Student: The target is Regulator of G protein signaling 10, with this sequence: MEKINDGEGHPSSSHQTLKGTSKWAKSLESLLEDPEGVKRFREFLKKEFSEENVLFWLACEEFKKTQGKKQMQEKAKEIYMTFLSSKASSQVNVEGQSRLSETILETPHPLMFQKLQDQIFNLMKYDSYSRFLKSDIFLNHKKSEEQEENSPEAQTAAKRASRIYNT

The starting design is an 83-residue minibinder: MKKIEIDVSDLSDEELEELNEIMVEYYEKRIEKILAEKKMTPELRARYNRLLDYAQDRMMQVAEIFKAGKKNRKGKKVKFVIE

A model of the two together, with the target as the first chain:
């Protein structure tokens, strides 16, 4: 059995990195990796009164990066009180948050929110995200990107770069 | 799949917390390996979800034992699932 070293021998002249709305349309994962994408998606979710979903998801990502037991405890309690408690100001619609007792919040671990985070991701993926891609927020941004690509200024810069690097 | 019962009767709060961290770290590492796979097959997805359940179950077992207090740990065991 050999390790497959895949020398795909057909790069075009230079590979094209997905940018802007093309990256956002690839997947919800790709959207959430782009700060501008997150900004526009939050704007859309705010209009639909569901911004808490992406805020919860982002808070859980930040929680998994938190180092130190005390800092994890503080962050876990903050997430619970903001998003999961029956009295939460930004409560998200998930199943199983009742298993997060006060004792569990005192002994946090990196996976404690993962099942809930997966639920919210899937909720956004199969609902809000598809509507976002059809929204005026997304489509207007896409039109602006297309106008910039076809502008004389962008075409002049592309021509100059082509002359510099292709010759 | 293997199930190991760990007697926690004589563990201090600190030792019980360390045991919990070890068990959760075991599940974290296996989950990371699944997420690093090139393709998320239905079998890998099912195993991912089982590992999350096992980690949550350990968290709940340990939390119940903490809530009961040290004097009520006599005879208590934590079930650790290896998969």
């Amino acid at each position: 059995m050999e390790k497959i070293n895949d020398g795909e021998g057909h790069p075009s002249s230079s590979h094209q990195t997905l940018k802007g709305t093309s990256k956002w349309a690839k997947s919800l994962e790709s959207l959430l990796e782009d700060p501008e994408g997150v900004k526009r998606f939050r704007e859309f979710l705010k209009k639909e009164f569901s911004e808490e979903n992406v805020l919860f998801w982002l808070a859980c990502e930040e929680f998994k990066k938190t180092q130190g037991k005390k800092q994890m405890q503080e962050k876990a309690k903050e997430i619970y009180m903001t998003f999961l408690s029956s009295k939460a100001s930004s409560q998200v619609n998930v199943e199983g948050q009742s298993r997060l007792s006060e004792t569990i919040l005192e002994t946090p671990h990196p996976l404690m929110f993962q099942k809930l985070q997966d639920q919210i991701f899937n909720l956004m993926k199969y609902d809000s995200y598809s509507r976002f891609l059809k929204s005026d927020i997304f489509l207007n941004h896409k039109k602006s990107e297309e106008q910039e690509e076809n502008s004389p200024e962008a075409q002049t810069a592309a021509k100059r770069a082509s002359r510099i690097y292709n010759t | 799949m293997k199930k190991i019962e760990i007697d926690v009767s004589d563990l201090s709060d600190e030792e019980l917390e360390e045991l919990n961290e070890i068990m959760v770290e075991y599940y974290e590492k296996r989950i990371e390996k699944i997420l690093a796979e090139k393709k998320m097959t239905p079998e890998l997805r099912a195993r991912y979800n089982r590992l999350l359940d096992y980690a949550q179950d350990r968290m709940m077992q340990v939390a119940e034992i903490f809530k009961a207090g040290k004097k009520n740990r006599k005879g208590k065991k934590v079930k650790f699932v290896i998969e």

Where do they meet?

Tutor: Mainly along the target's stretch from R99 to D118, which offers hydrophobic I104, L111 and M112, positive R99 and K115, negative D118, and a loop carrying T107, H109 and P110. Two binder helices face it, with V24 and E28 on the first and Y48 through F66 on the second. Every structure here, and every gain, loss or tie, is a computational estimate rather than a measurement.

Student: The first variant combines V24->E and L52->A. Binder V24 rests against the target's H109, and L52 against Q114 and K115. Would the predictions make me regret ordering it?

Tutor: Probably; predicted binding gets much worse, and no reliable pose emerges. Alanine removes most of a packing side chain and glutamate puts a charge in place of a nonpolar contact, so either could be responsible.

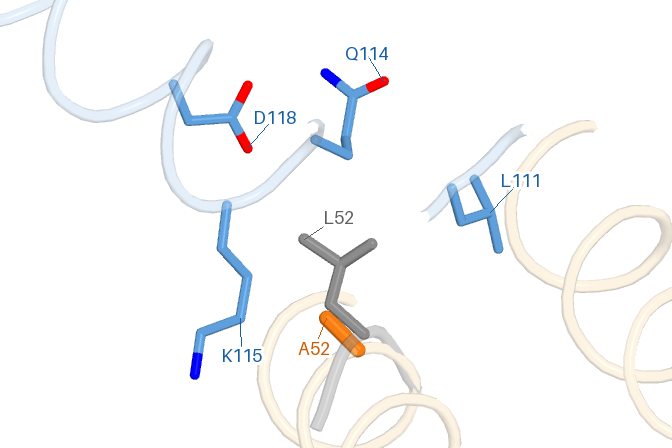
L52->A, laid onto the earlier design's pose near target L111, Q114, K115 and D118, with the old side chain gray, the new one orange and target residues blue. Each close-up shows one of several predicted models, with close polar atoms joined by dashes; some don't hold up in repeat predictions, and the text doesn't count them.

Student: Do E28->D and M60->L make a better or a worse binder? Binder E28 lies against target P110 and L111, while M60 only grazes R99 and I104.

Tutor: A much worse one, by prediction. The complex has no trustworthy placement, and this pair alone cannot tell us which change matters.

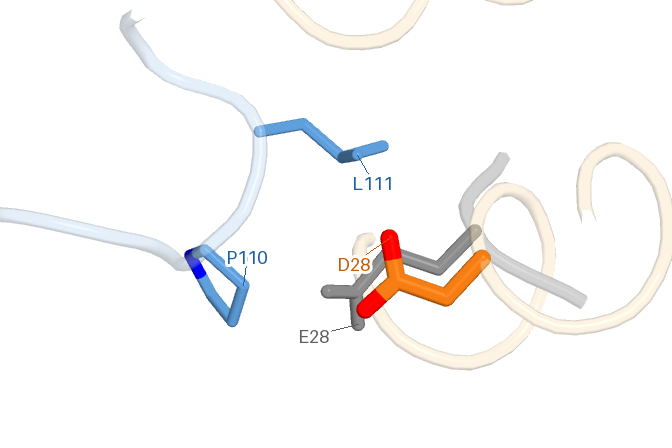
E28->D beside target P110 and L111.

Student: Take E28->D alone, at that same contact with P110 and L111. Is it a poorer binder than the running best?

Tutor: Yes, it is predicted to be far poorer, again without a dependable pose, so this change suffices without M60->L. Aspartate keeps the charge, but its shorter reach and weaker taste for helices may be the trouble.

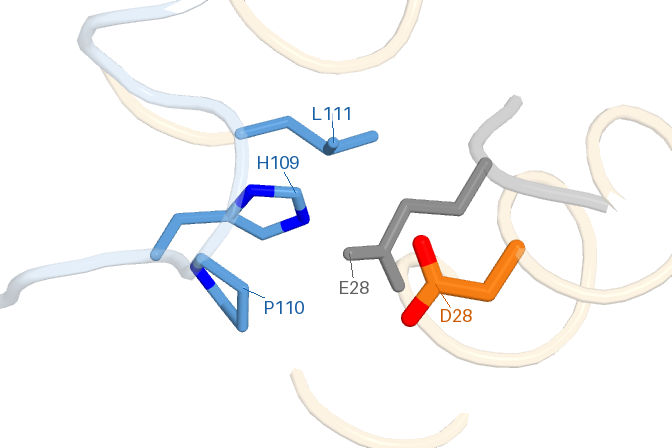
E28->D with target H109, P110 and L111.

Student: Binder Q56, on the second helix, leans on target R99. Is Q56->L enhancing, neutral or detrimental for computed affinity?

Tutor: Enhancing, and it becomes the running best. L56 still lies against R99, and binder D53 adds a salt bridge to R99 and packing against K115, though the E28 contact with P110 and the I31 contact with L111 drop away. Leucine plausibly suits the arginine's hydrocarbon stem while leaving its charged tip to nearby acids.

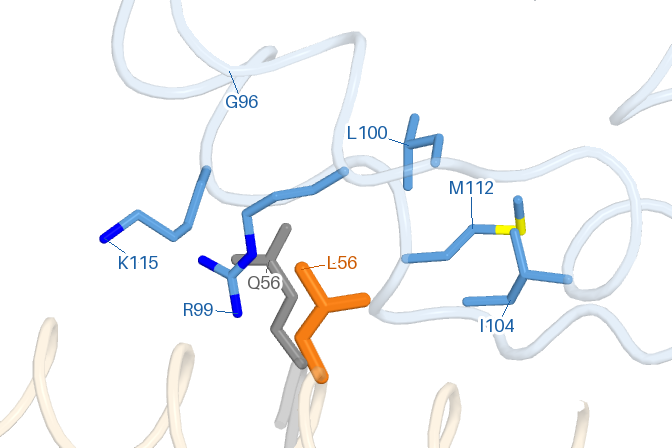
Q56->L among target R99, L100, I104, M112 and K115.

Student: Would I regret ordering V24->L, where the valine touches target H109?

Tutor: No, it improves predicted binding and is carried forward. L24 keeps that partner, while binder M59 loses touch with I104. Leucine reaches farther and favors helices more than valine does, which may seat it better against the histidine ring.

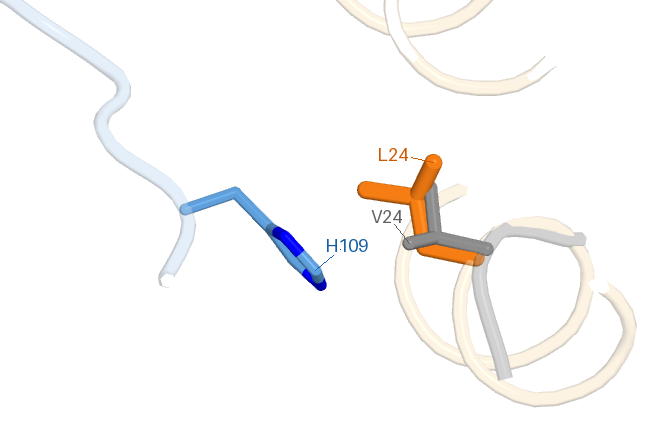
V24->L beside target H109, with the old binder laid onto the new pose.

Student: Next come M59->R and I65->V. Binder M59 now nestles against target H109, L111 and M112, and I65 has no lasting target contact. Better binder or worse?

Tutor: Far worse in the model. R59 touches I104, T107 and H109 and hydrogen-bonds to the backbone of T107 and P108, but gives up L111 and M112. Binder Y48 also stops packing against D118, and V65 stays clear of the target. I suspect the new hydrogen bonds cannot pay for putting a charge on a hydrophobic patch, although the arginine is not isolated here.

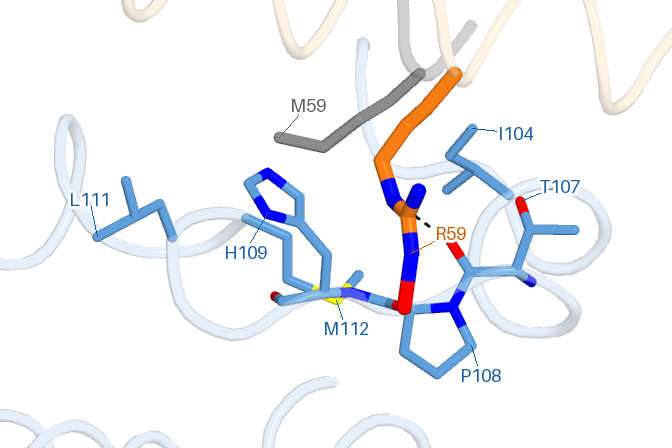
M59->R among target I104, T107, P108, H109, L111 and M112.

Student: Binder A68 makes no consistent contact with the target. Is the A68->I variant poorer than the running best?

Tutor: No, it is computed to be about equivalent, and is not kept. Isoleucine finds no partner either, which probably explains the tie, even though binder E21 picks up a salt bridge to target K69.

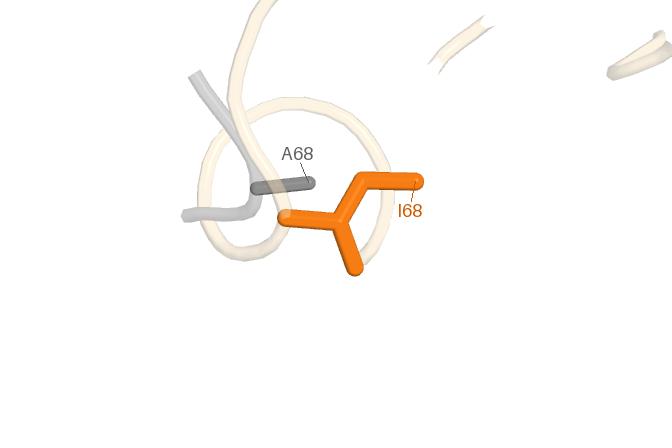
A68->I, with no target residue close enough to draw.

Student: Binder L35 just brushes target E2 and K3. How would you classify L35->M for predicted affinity?

Tutor: Neutral, so leucine stays. Methionine holds no stable contact, suggesting that this brush with the target's N-terminus contributes little.

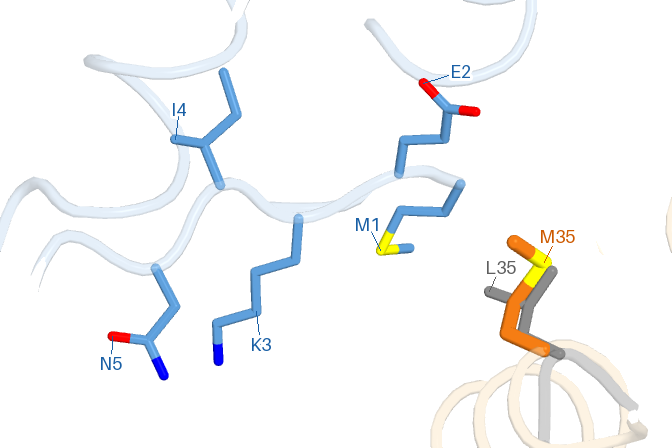
L35->M near the target's N-terminal residues M1 to N5.

Student: What about R58->I with F66->K? Binder F66 began against target T107, but in the running best neither residue holds a steady contact. Would I regret that order?

Tutor: No, predicted binding improves, and both changes are kept. I58 stays off the target and K66 only skims T107. Elsewhere, binder M59 regains I104, and binder E17 loses its salt bridge to target K69. These contacts don't clearly explain the gain, and neither change can claim it yet.

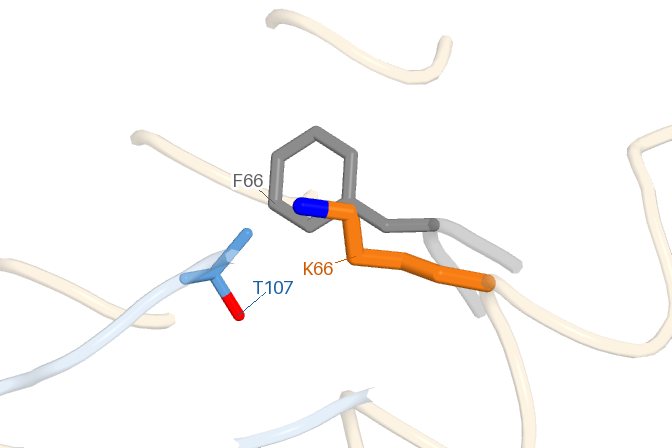
F66->K beside target T107.

Student: Binder Y48 packs against target D118 and hydrogen-bonds to it. Does Y48->N give a better or a worse binder?

Tutor: A much worse one, as modelled. N48 has no lasting contact, and M59 slips off I104, although binder E28 gains a hydrogen bond to H109. Asparagine can donate hydrogen bonds too, but it seems too short to reach D118 and lacks the ring's packing surface.

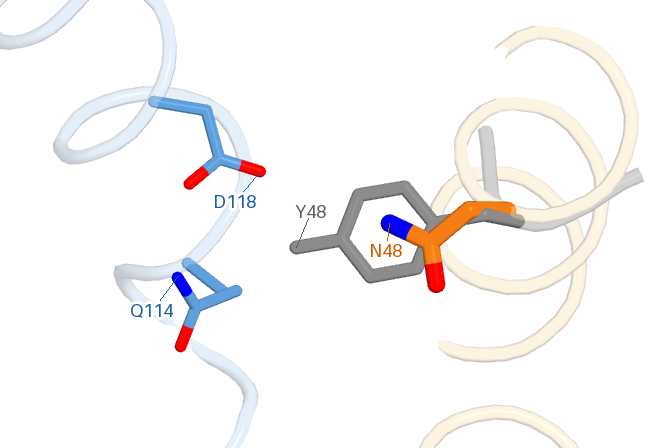
Y48->N near target Q114 and D118.

Student: Now L24->Y with L56->Y. Binder L24 touches target H109, and L56 lies against R99 and K115. Is this variant poorer than the running best?

Tutor: Yes, far poorer by prediction. The pose shifts, with Y24 spreading over H109, P110 and L111, and Y56 moving to L100. Binder I31 and M59 lose L111, and E28 loses H109, despite some new contacts elsewhere. One or both rings may be too bulky for the original fit.

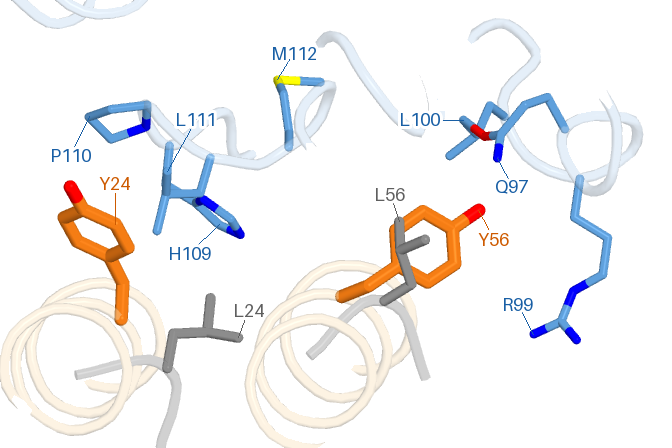
L24->Y and L56->Y with target R99, L100, H109, P110, L111 and M112.

Student: At that same contact with target R99 and K115, is L56->E enhancing, neutral or detrimental?

Tutor: Neutral for computed affinity, so L56 remains. E56 packs against both residues and forms salt bridges with them, but binder D53 and D57 lose their bridges to R99. The glutamate appears to take over its neighbors' work rather than add to it.

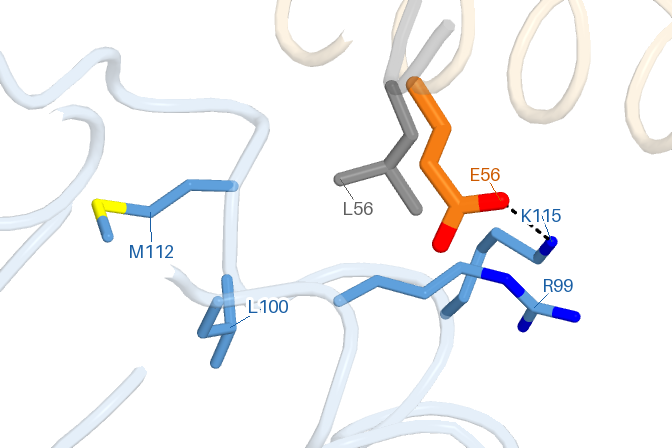
L56->E among target R99, L100, M112 and K115.

Student: Binder D53 forms salt bridges with target R99 and K115, and also packs against K115. Is D53->T an order I would regret?

Tutor: Probably; predicted binding falls sharply, and no convincing pose remains. Threonine has no charge to pair with those basic residues, and its branched side chain suits helices poorly. Losing the acid is the likely cause.

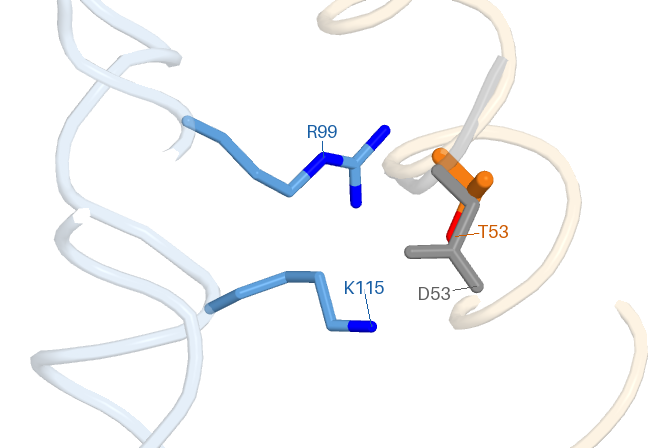
D53->T, laid onto the earlier design's pose beside target R99 and K115.

Student: Binder E28 now rests on target H109 and L111. Does E28->R make a better or a worse binder?

Tutor: Neither; the prediction stays comparable, and glutamate is retained. R28 only grazes L111, so neither negative charge nor close packing looks essential here. Given the aspartate result, a long, helix-friendly residue may be what counts, though the running best has changed since then.

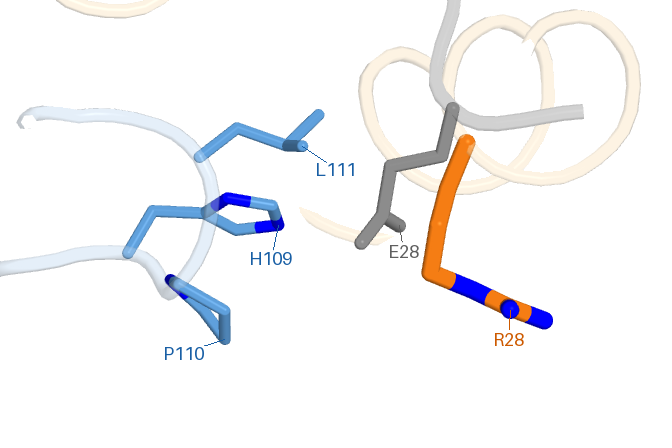
E28->R near target H109, P110 and L111.

Student: K66->F restores the original residue where the binder's lysine skims target T107. Is it poorer than the running best?

Tutor: No, it is predicted to be about equivalent, so K66 stays. F66 makes no consistent contact, and small gains elsewhere, such as binder K67 on T103, accompany the loss of M59 on I104. This points to R58->I as the likelier source of the earlier gain, perhaps by steadying the binder's own structure, since it has no regular target partner.

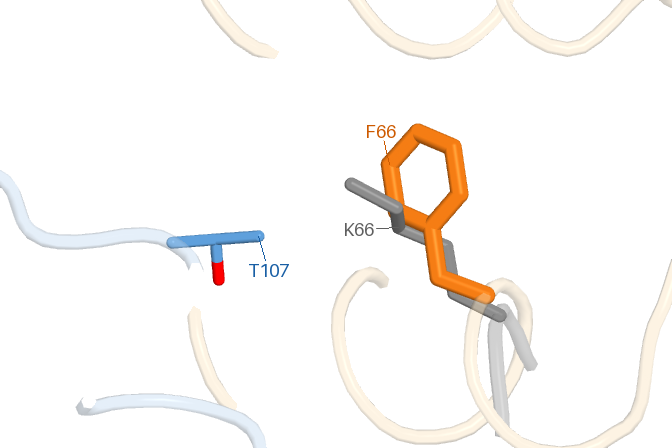
K66->F beside target T107.

Student: Which design is best overall?

Tutor: The one carrying V24->L, Q56->L, R58->I and F66->K. It has a confidently modelled interface and is predicted to bind far better than the start: MKKIEIDVSDLSDEELEELNEIMLEYYEKRIEKILAEKKMTPELRARYNRLLDYALDIMMQVAEIKKAGKKNRKGKKVKFVIE

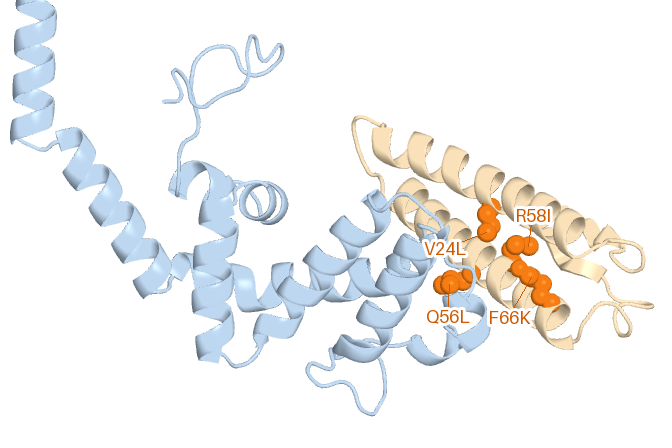
The whole final complex, with the target pale blue, the binder pale orange and side chains that differ from the start as orange spheres.

Student: So what does this target want from a binder?

Tutor: The predictions favor an acid at binder position 53 for the target's R99 and K115, supported by D57, and a tyrosine at 48 long enough to reach D118. They favor leucine at 24 against H109 and at 56 along R99 and K115, where glutamate does about as well. Binder M59 covers the target's I104, H109, L111 and M112, with I31 on L111, L52 on Q114 and K115, and A63 on T103 completing the nonpolar contacts. Position 28 seems to want a long side chain of either charge, and isoleucine is worth keeping at 58, while 35, 66 and 68 tolerate the changes tried.

The predictions argue most clearly against aspartate at 28, asparagine at 48 and threonine at 53. They also caution against a charge at 24 or 59, alanine at 52, and bulky rings at 24 and 56, though that evidence comes only from paired changes.